Student: The target is adenine phosphoribosyltransferase from a Chloroflexota bacterium, and the binder is a small three-helix protein.
Target sequence: MIMDIKSYIRYVDNYPSSGILFRDITPLIYSPKVFKYIIDKLCDHINPSEIDVICSIDSRGFIFGAPVSYKLSIPFVLLRKKGKLPPDVYSSNYQLEYGSSTLELSRNLVSINSNVALIDDLLATGGSALAANDLISKSGSLVKNFLFVIELLELNGRKKLPKNSNVFTVVED
Starting binder: DDDGLLSSTRMQVLFMEMMEHVEDQLDDEQKRRLMRDFDDAVTALGGKVTKKQFIRQFDAALEKVKQ

Co-folded model of the target and the binder:
Amino acid sequence: MIMDIKSYIRYVDNYPSSGILFRDITPLIYSPKVFKYIIDKLCDHINPSEIDVICSIDSRGFIFGAPVSYKLSIPFVLLRKKGKLPPDVYSSNYQLEYGSSTLELSRNLVSINSNVALIDDLLATGGSALAANDLISKSGSLVKNFLFVIELLELNGRKKLPKNSNVFTVVED
Amino acid sequence: DDDGLLSSTRMQVLFMEMMEHVEDQLDDEQKRRLMRDFDDAVTALGGKVTKKQFIRQFDAALEKVKQ
């Protein structure tokens, strides 16, 4: 059965401010049938014999990465914003369209030469995914799979991601 | 990019980045004032702004609430 995931996204015009189209994804995780479908689709695009670690970006990525890690019995690692992890960490600064941000990864979790699947809720500009990729590279490992629930096609984030990686998105919006 | 009007989708993404950047610096009252002043400013422009205008209005509202 093909599920129309996009129909569950609640679109709110001019929220929280004039001109903005807010995408409320709460129905995607509230509905057990929809949530299960999303997790199963993500799992279908991860080969457990080839992926050593699941990583997700703080904090909405955790919502989807944790169930995938559980279902596939693959270790789960958090990429967190600056100051949220105890030392020692790898860190990566990245530029946003507004300001900059820092992601951190605990040392000693991802073994050198590991294959990583990165899971996040949204592929927009691709900036945070690139920052996560830089962190994993600093640890001596490779992001082999990039997986997202929603892709915002007009922002072309997919094109920023490494050519050698596989990119999967559940819904194109 | 800086030259054209932002789509509503791009406004959402940019707004999320802007709020994430400052949310740890502001208490709840400052956030409410920021949101109100920013919304008023964008509304005054007809809800149609370039990236530079969008950021400029946010920065102005942010500076005001930090005074």
Everything we say about structures and about which design does better is computed from predicted models, not measured at the bench.
The first mutant carries H21V. In the starting design, the binder's His21, on helix 1, packs on the target's Tyr98 and hydrogen-bonds through its side chain to the backbone of Ser100. What does valine do there?

Tutor: The mutant outperforms the starting design in silico, so H21V is carried forward. Val21 gives up the hydrogen bond but still packs on Tyr98 and adds Gly99. Nearby, the binder's Glu20 trades its salt bridge with the target's Lys81 for hydrogen bonds to Tyr94 and Ser101. A likely reason is that a compact, nonpolar side chain suits this patch better than a polar ring.

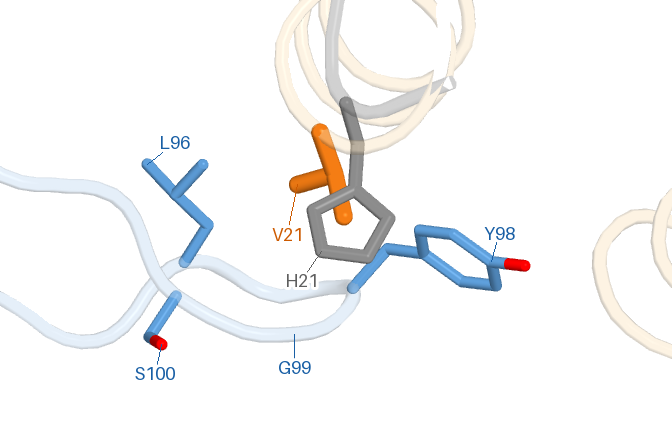
H21V with the target's Leu96, Tyr98, Gly99 and Ser100, showing the old side chain in gray, the new one in orange and the target's residues in blue. Here and below, any dashes link polar atoms that lie close in one sampled model; only those that persist from model to model count as bonds in the text.

Student: Next is E17R, also on helix 1. Glu17 packs on the target's Leu96 and hydrogen-bonds to the backbone of Glu97, yet its negative charge sits close to Glu97's own. Does reversing the charge help?

Tutor: It underperforms the running best in silico, and Glu17 stays. Arg17 does not pair with Glu97; it leaves that loop and makes only marginal contact with the target's Ser128. Glu20 also loses its hydrogen bonds to Tyr94 and Ser101. Probably the lost contact with Leu96 costs more than relieving the repulsion returns.

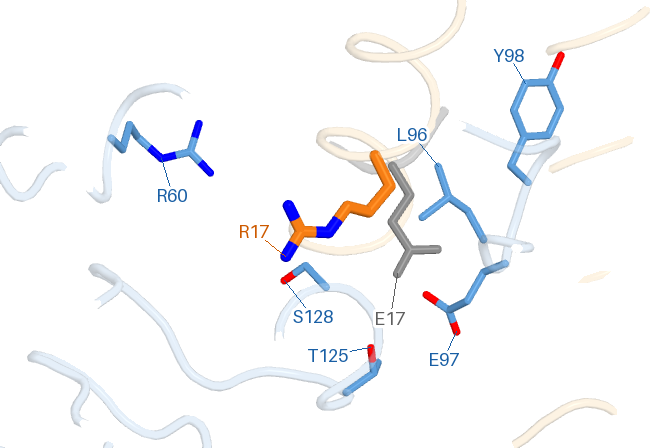
E17R with the target's Arg60, Leu96, Glu97, Tyr98, Thr125 and Ser128.

Student: This mutant combines S7Y, E17Y, F38M and I55Q. Ser7, just before helix 1, hydrogen-bonds to the target's Glu154. Glu17 has the contacts we just discussed, Phe38 on helix 2 packs on Ser17, and Ile55 on helix 3 packs on Tyr98.

Tutor: It underperforms in silico by a large margin. The prediction never settles on a trustworthy way for the two proteins to dock, so there are no new contacts to interpret. With all the mutations made together, none can be singled out for blame. The running best is unchanged.

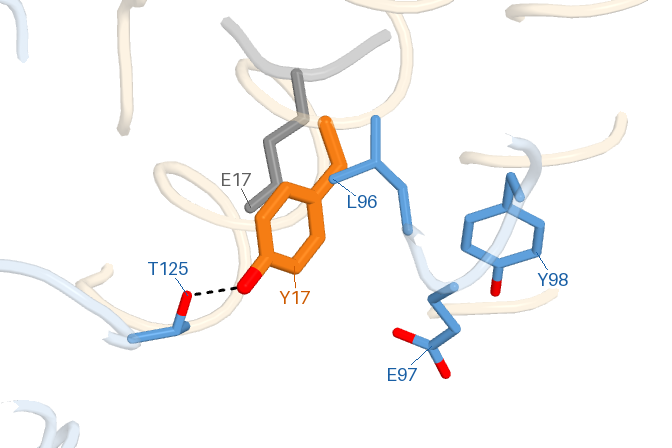
E17Y with the target's Leu96, Glu97, Tyr98 and Thr125.

Student: Now D39L with L62E. Asp39, on helix 2, packs on the target's Ser17 and hydrogen-bonds both to it and to the backbone of Ser18. Leu62, on helix 3, only grazes Tyr98.

Tutor: In silico, this pair underperforms the running best and is dropped. Leu39 packs on Pro16 and Ser17, but its hydrogen bonds are gone. Glu62 does gain one to Tyr98. Elsewhere, the binder's Phe15 loses Ile20, Met35 loses Pro16 and Phe38 loses Ser17. A nonpolar leucine cannot hydrogen-bond to the serines as aspartate does, which may explain the result, though L62E was not tested apart.

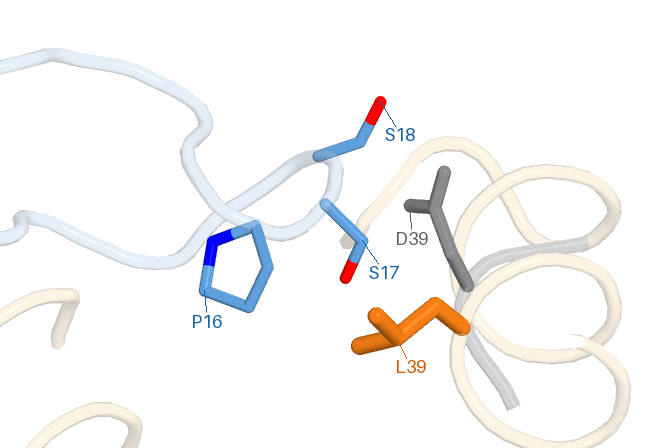
D39L with the target's Pro16, Ser17 and Ser18.

Student: What about S8P plus T43S? Ser8, in the first turn of helix 1, packs on the target's Leu21 and shares a backbone-to-backbone hydrogen bond with it. Thr43, on helix 2, has slight contact with Ser18.

Tutor: This one outperforms in silico, and both mutations join the running best. Pro8 keeps the packing and the backbone hydrogen bond, Ser43 still has only slight contact with Ser18, and Gln12 stops packing on Arg23. Nothing in those contacts explains the gain, and the pair cannot be split.

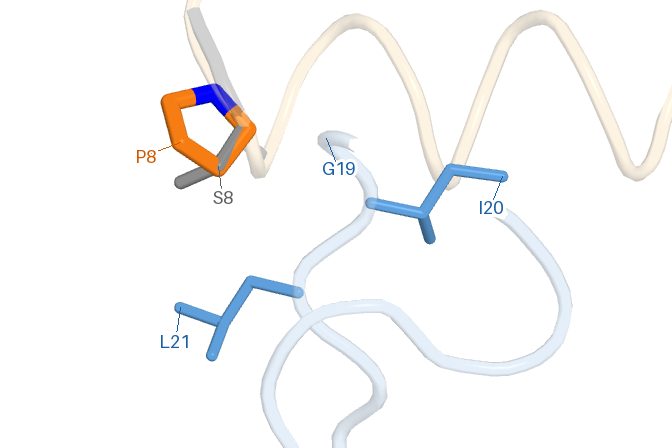
S8P with the target's Gly19, Ile20 and Leu21.

Student: On helix 3, F58I and L62M come together. Phe58 packs on the target's Tyr98; Leu62 is at the fringe of the same residue.

Tutor: The mutant underperforms the running best in silico. Ile58 still packs on Tyr98 and Met62 remains at the fringe, while Asp59 no longer packs there. Leu14 does pick up packing on Glu97. Perhaps Tyr98 prefers an aromatic partner to an aliphatic one, but the two mutations were not separated. Neither is kept.

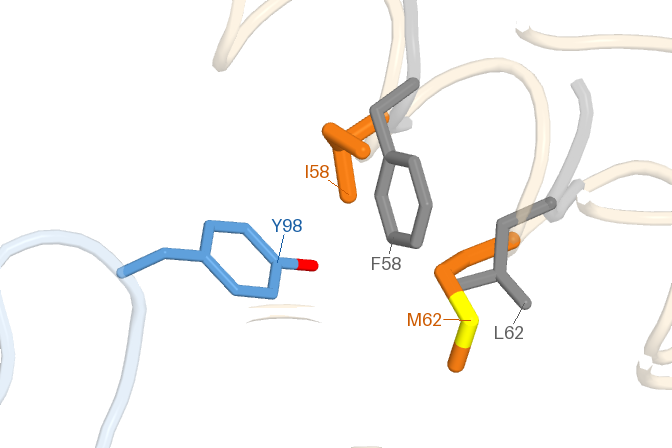
F58I and L62M with the target's Tyr98.

Student: K51R is a single mutation at helix 3. Lys51 packs on the target's Glu97 and forms a salt bridge with it. Is arginine any different?

Tutor: Hardly: it performs on par with the running best in silico, so lysine stays. Arg51 keeps the salt bridge, although the packing on Glu97 is no longer seen. Both side chains are positively charged, which is likely what matters beside a glutamate.

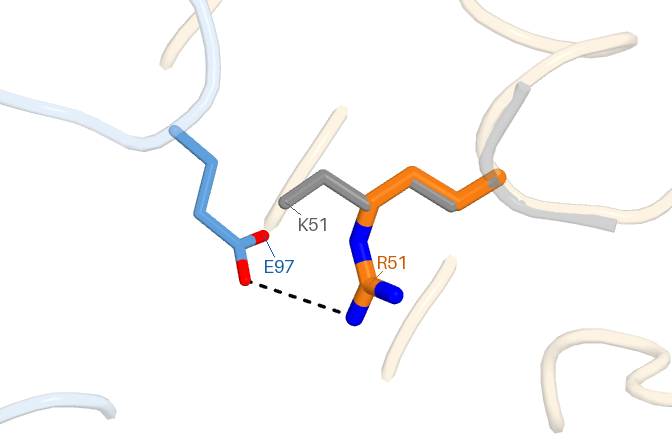
K51R with the target's Glu97.

Student: Then Q12N, on helix 1. Gln12 packs on the target's Ile20 and Leu21 and hydrogen-bonds to Arg23. Asparagine is the same kind of side chain, one carbon shorter.

Tutor: The shorter version outperforms in silico and is carried forward. Asn12 keeps its packing on Ile20 and Leu21 but loses the hydrogen bond to Arg23. The contacts alone would not have predicted a gain, so the cause stays open.

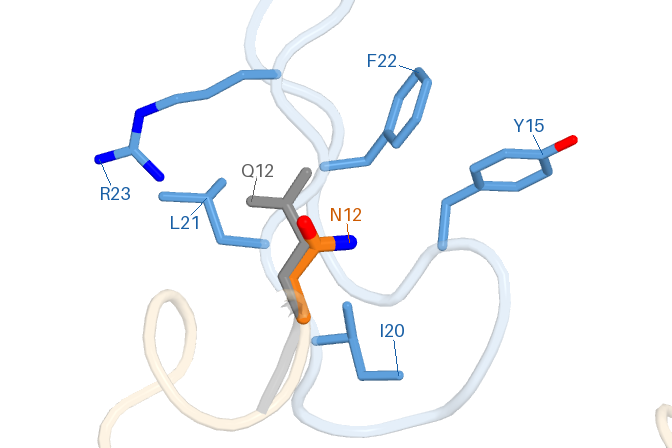
Q12N with the target's Tyr15, Ile20, Leu21, Phe22 and Arg23.

Student: The next mutant has P8S and V21H, which restore starting residues, along with T9L and V42I. Pro8 and Val21 have the contacts you described. Thr9 hydrogen-bonds to the target's Arg23 and packs on Arg23, Leu152 and Glu154, while Val42, on helix 2, packs on Ser18.

Tutor: Taken together, they underperform the running best in silico by a wide margin. Ser8 still packs on Leu21, but its side chain now hydrogen-bonds to the backbone of Gly19 in place of the backbone link to Leu21. His21 regains its bond to the Ser100 backbone, and Ile42 still packs on Ser18. Leu9 keeps only Leu152. One plausible contributor is that nonpolar leucine cannot hydrogen-bond to Arg23, but the blame cannot be divided. All of them are discarded.

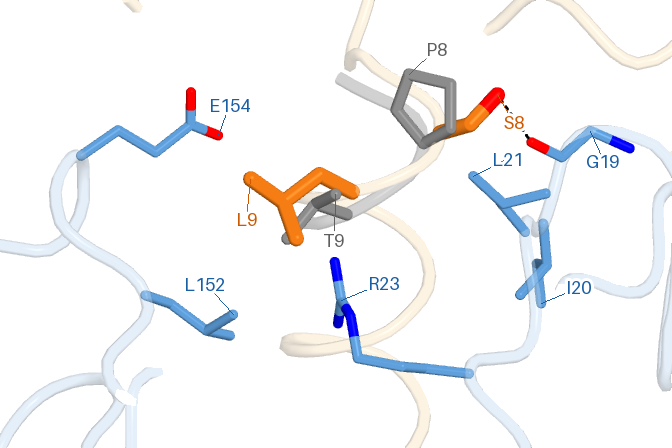
T9L and P8S with the target's Gly19, Ile20, Leu21, Arg23, Leu152 and Glu154.

Student: Here S7G is paired with E17W. Ser7 holds its hydrogen bond to the target's Glu154, and Glu17 still sits against Leu96 and the Glu97 backbone.

Tutor: Far from matching the running best, the mutant underperforms heavily in silico. Yet Trp17 packs widely, on Tyr94, Leu96, Tyr98, Ser100 and Ser101, and hydrogen-bonds to the backbone of Tyr98. Gly7 has no lasting contact, and Glu20 loses its bond to Ser101. Glycine has no side chain to reach Glu154, which may be part of the cost, but the contacts do not account for so large a drop. The running best stands.

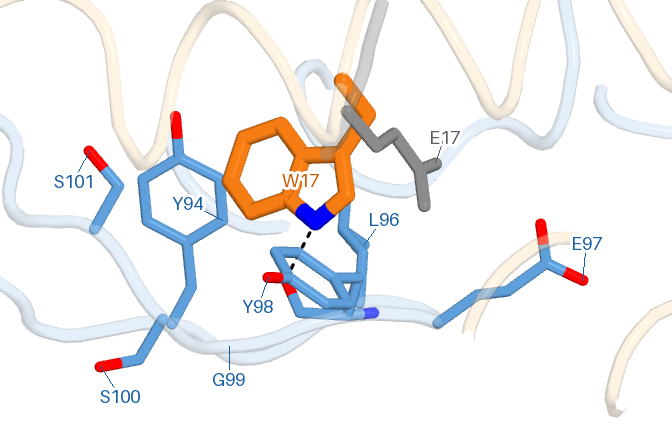
E17W with the target's Tyr94, Leu96, Glu97, Tyr98, Gly99, Ser100 and Ser101.

Student: This mutant has N12Q, which brings back glutamine, with K51N, I55V and L62F. Asn12 packs on the target's Ile20 and Leu21, Lys51 pairs with Glu97, Ile55 packs on Tyr98, and Leu62 is marginal.

Tutor: It, too, underperforms by a large margin in silico, and nothing is kept. Gln12 recovers its hydrogen bond to Arg23, so that bond does not rescue the design. Asn51 hydrogen-bonds to Glu97, Val55 still packs on Tyr98, and Phe62 finds no steady partner. Phe54 stops packing on Ile20. Losing lysine's positive charge beside Glu97 may hurt, though no mutation is isolated.

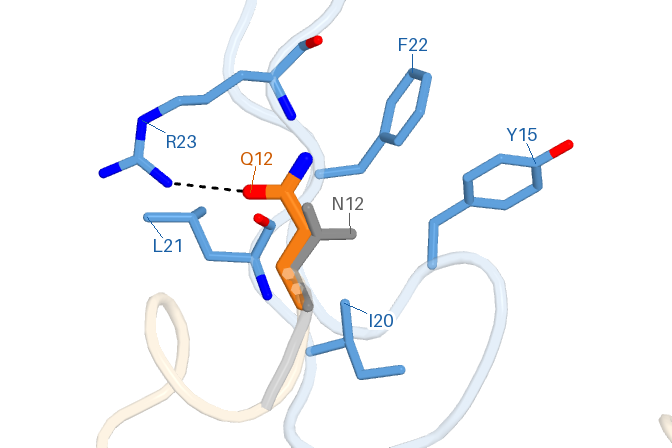
N12Q with the target's Tyr15, Ile20, Leu21, Phe22 and Arg23.

Student: Now P8G and F15Y, both on helix 1. Pro8 touches the target's Leu21 through packing and a backbone hydrogen bond; Phe15 packs on Pro16 and Ile20.

Tutor: In silico the mutant performs about as well as the running best, which therefore stays as it is. Gly8 keeps the backbone hydrogen bond but not the packing, and Tyr15 still packs on Pro16 and Ile20. Arg10 swaps its salt bridge with Glu97 for a hydrogen bond to the backbone of Glu154, and Met35 loses Pro16. Tyrosine is aromatic like phenylalanine, so its similar packing is no surprise.

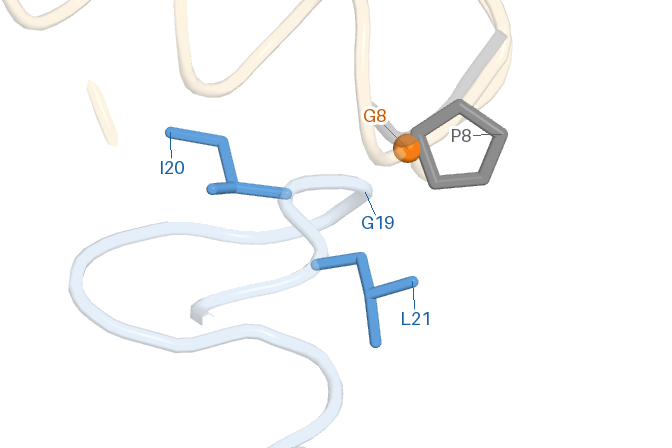
P8G with the target's Gly19, Ile20 and Leu21.

Student: G4E, M16E, R56Q and Q57H come next. None of the old residues has steady contact with the target: Gly4 is near the start of the chain, Met16 is on helix 1, and Arg56 and Gln57 are on helix 3.

Tutor: The set outperforms the running best in silico, and all of it is carried forward. Only Glu16 gains a contact, a salt bridge with the target's Arg60. Opposite charges meeting there offer a reasonable explanation, but the other mutations could contribute in ways the contacts do not show.

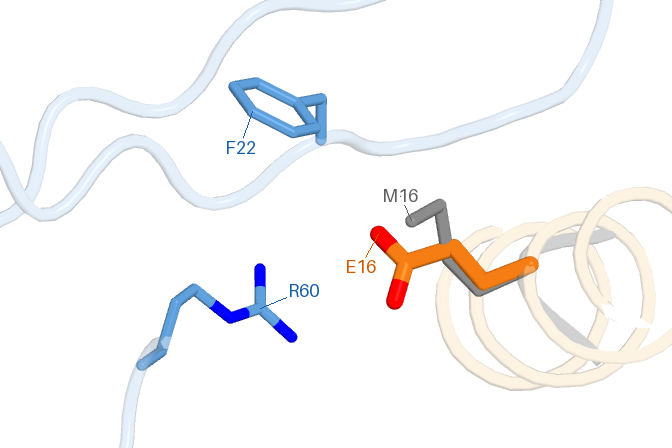
M16E with the target's Phe22 and Arg60.

Student: V13I and E20D are both small changes on helix 1. Val13 packs on the target's Ala124 and Leu155. Glu20 packs on Lys81 and hydrogen-bonds to Ser101.

Tutor: They leave the in silico result level with the running best, so neither is adopted. Ile13 adds packing on Leu152. Asp20 keeps Glu20's contacts and gains a salt bridge with Lys81. Each mutation preserves the character of its side chain, nonpolar in one case and acidic in the other, which probably explains the small effect.

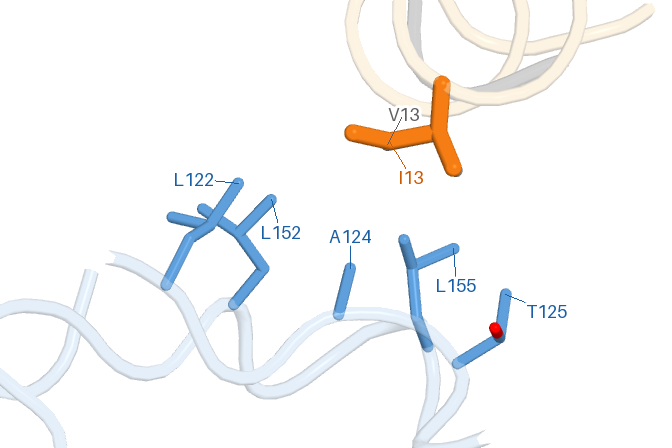
V13I with the target's Leu122, Ala124, Thr125, Leu152 and Leu155.

Student: Position 39 returns with D39I, joined by D59Q. Asp39 packs on the target's Ser17 and hydrogen-bonds to Ser18, side chain and backbone alike. Asp59, on helix 3, packs on Tyr98 and hydrogen-bonds to it.

Tutor: The pair underperforms the running best in silico and is left behind. Ile39 packs on Pro16 and Ser17 without any hydrogen bond, while Gln59 keeps its bond to Tyr98 but not the packing. Phe38 loses Ser17 and Val42 loses Ser18. As with leucine, a nonpolar side chain here cannot satisfy the polar serines, which is a likely but unisolated cause.

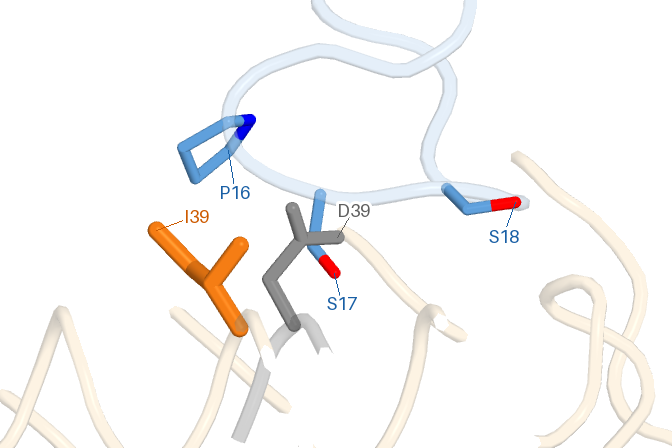
D39I with the target's Pro16, Ser17 and Ser18.

Student: What happens with T9W, M18F and F58I? Thr9 hydrogen-bonds to the target's Arg23 and packs on it and Glu154. Met18 and Phe58 both pack on Tyr98.

Tutor: The mutant underperforms in silico by a large margin, and the whole binder shifts on the target. Trp9 packs on the target's Ile9, Asp13, Leu21, Phe22, Leu152 and Asp173, while Phe18 and Ile58 still pack on Tyr98. Ser7 loses Glu154, and Pro8 loses Leu21 entirely. Tryptophan's bulk may force the shift, though the other mutations came with it. The running best does not change.

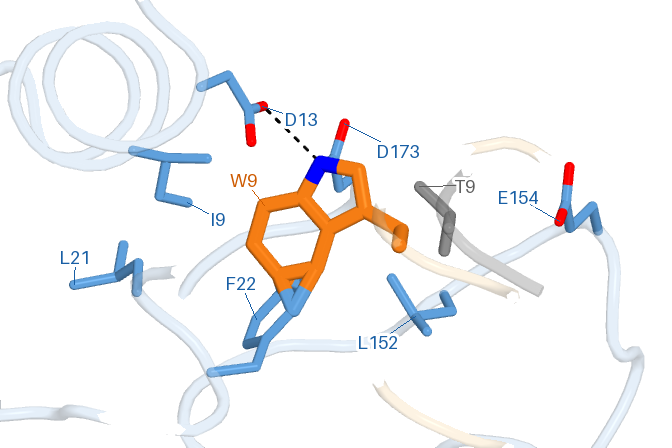
T9W with the target's Ile9, Asp13, Leu21, Phe22, Leu152, Glu154 and Asp173.

Student: Then M35I, F54Q and D59A. Met35, on helix 2, packs on the target's Pro16; Phe54, on helix 3, packs on Ile20; Asp59 packs on Tyr98 and hydrogen-bonds to it.

Tutor: Together they outperform the running best in silico, and all are carried forward. Ile35 still packs on Pro16, Gln54 has no steady contact, and Ala59 packs on Tyr98 without the hydrogen bond. Arg10 moves its salt bridge from Glu97 to Glu154, and Glu17 loses its bond to the Glu97 backbone. That stronger link to Glu154, between opposite charges, may offset what is lost, but no single mutation earns the credit.

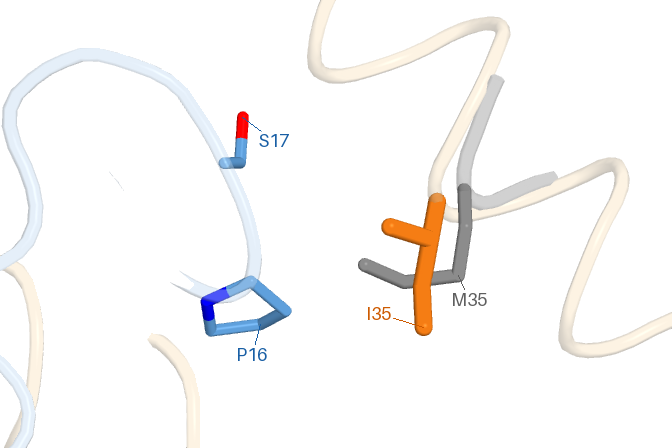
M35I with the target's Pro16 and Ser17.

Student: And E16D, E17L, E23P and I55L? Glu16 lightly touches the target's Phe22 and Arg60, Glu17 packs on Leu96, Glu23 forms a salt bridge with Lys81, and Ile55 packs on Glu97 and Tyr98.

Tutor: This mutant underperforms severely in silico. The model reaches no dependable docking, so the new side chains have no contacts worth reading. Proline is known to disrupt helices when placed inside them, which makes E23P a suspect, but the mutations were not tested separately. None is kept.

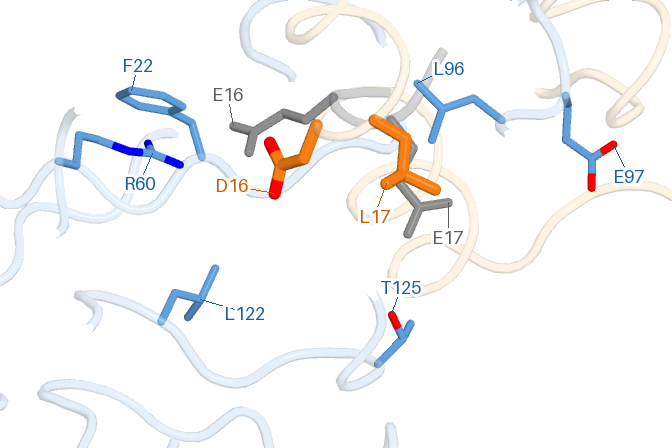
E17L and E16D with the target's Phe22, Arg60, Leu96, Glu97, Leu122 and Thr125.

Student: Which design is the overall best, then?

Tutor: The mutant that added M35I, F54Q and D59A, on top of H21V, S8P, T43S, Q12N, G4E, M16E, R56Q and Q57H. It outperforms the starting design in silico by a large margin.
Final binder: DDDELLSPTRMNVLFEEMMEVVEDQLDDEQKRRLIRDFDDAVSALGGKVTKKQQIQHFAAALEKVKQ

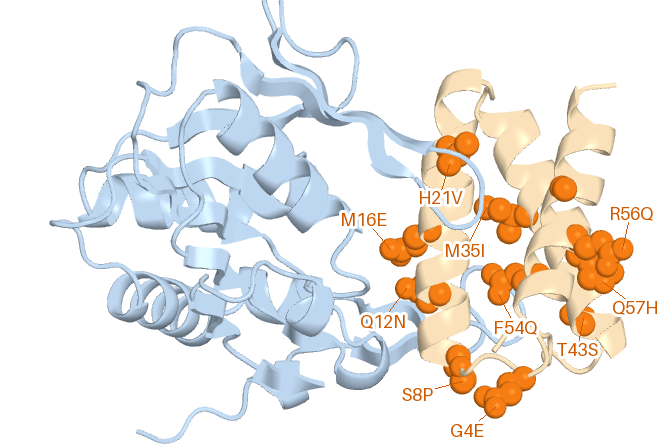
The whole final complex, with the target in pale blue, the binder in pale orange and the side chains that differ from the start as orange spheres.

Student: What does this target want from a binder?

Tutor: The predictions favor helix 1 as the main contact surface, with helices 2 and 3 supporting it. The clearest lessons come from mutations tested alone. Position 21 favors compact, nonpolar valine over histidine against Tyr98 and Gly99. Position 12 favors asparagine over glutamine beside Ile20 and Leu21, for reasons the contacts do not reveal. Position 17 favors glutamate over arginine near Leu96; tyrosine, tryptophan and leucine also appear there only in poor mutants, but always in company. Position 51 accepts lysine or arginine opposite Glu97.

Student: And where the mutations came in groups?

Tutor: There the advice is more tentative. Keep aspartate at 39, where it can hydrogen-bond to Ser17 and Ser18; both nonpolar replacements sit in weaker mutants. Keep small, polar threonine at 9, near Arg23 and Glu154, and serine at 7, which reaches Glu154. Phenylalanine at 58 looks preferable to isoleucine against Tyr98. An acidic residue at 16 can meet Arg60, and one at 20 or 23 can serve Tyr94, Ser101 or Lys81. Proline at 8 fits well beside Leu21, though glycine there, alongside F15Y, does equally well.

What to avoid is swapping these polar residues for greasy or bulky ones just to gain contact: Trp17 and Trp9 both touch plenty of the target, in mutants that do far worse. Proline in the middle of helix 1 is also a risk the predictions give no reason to take.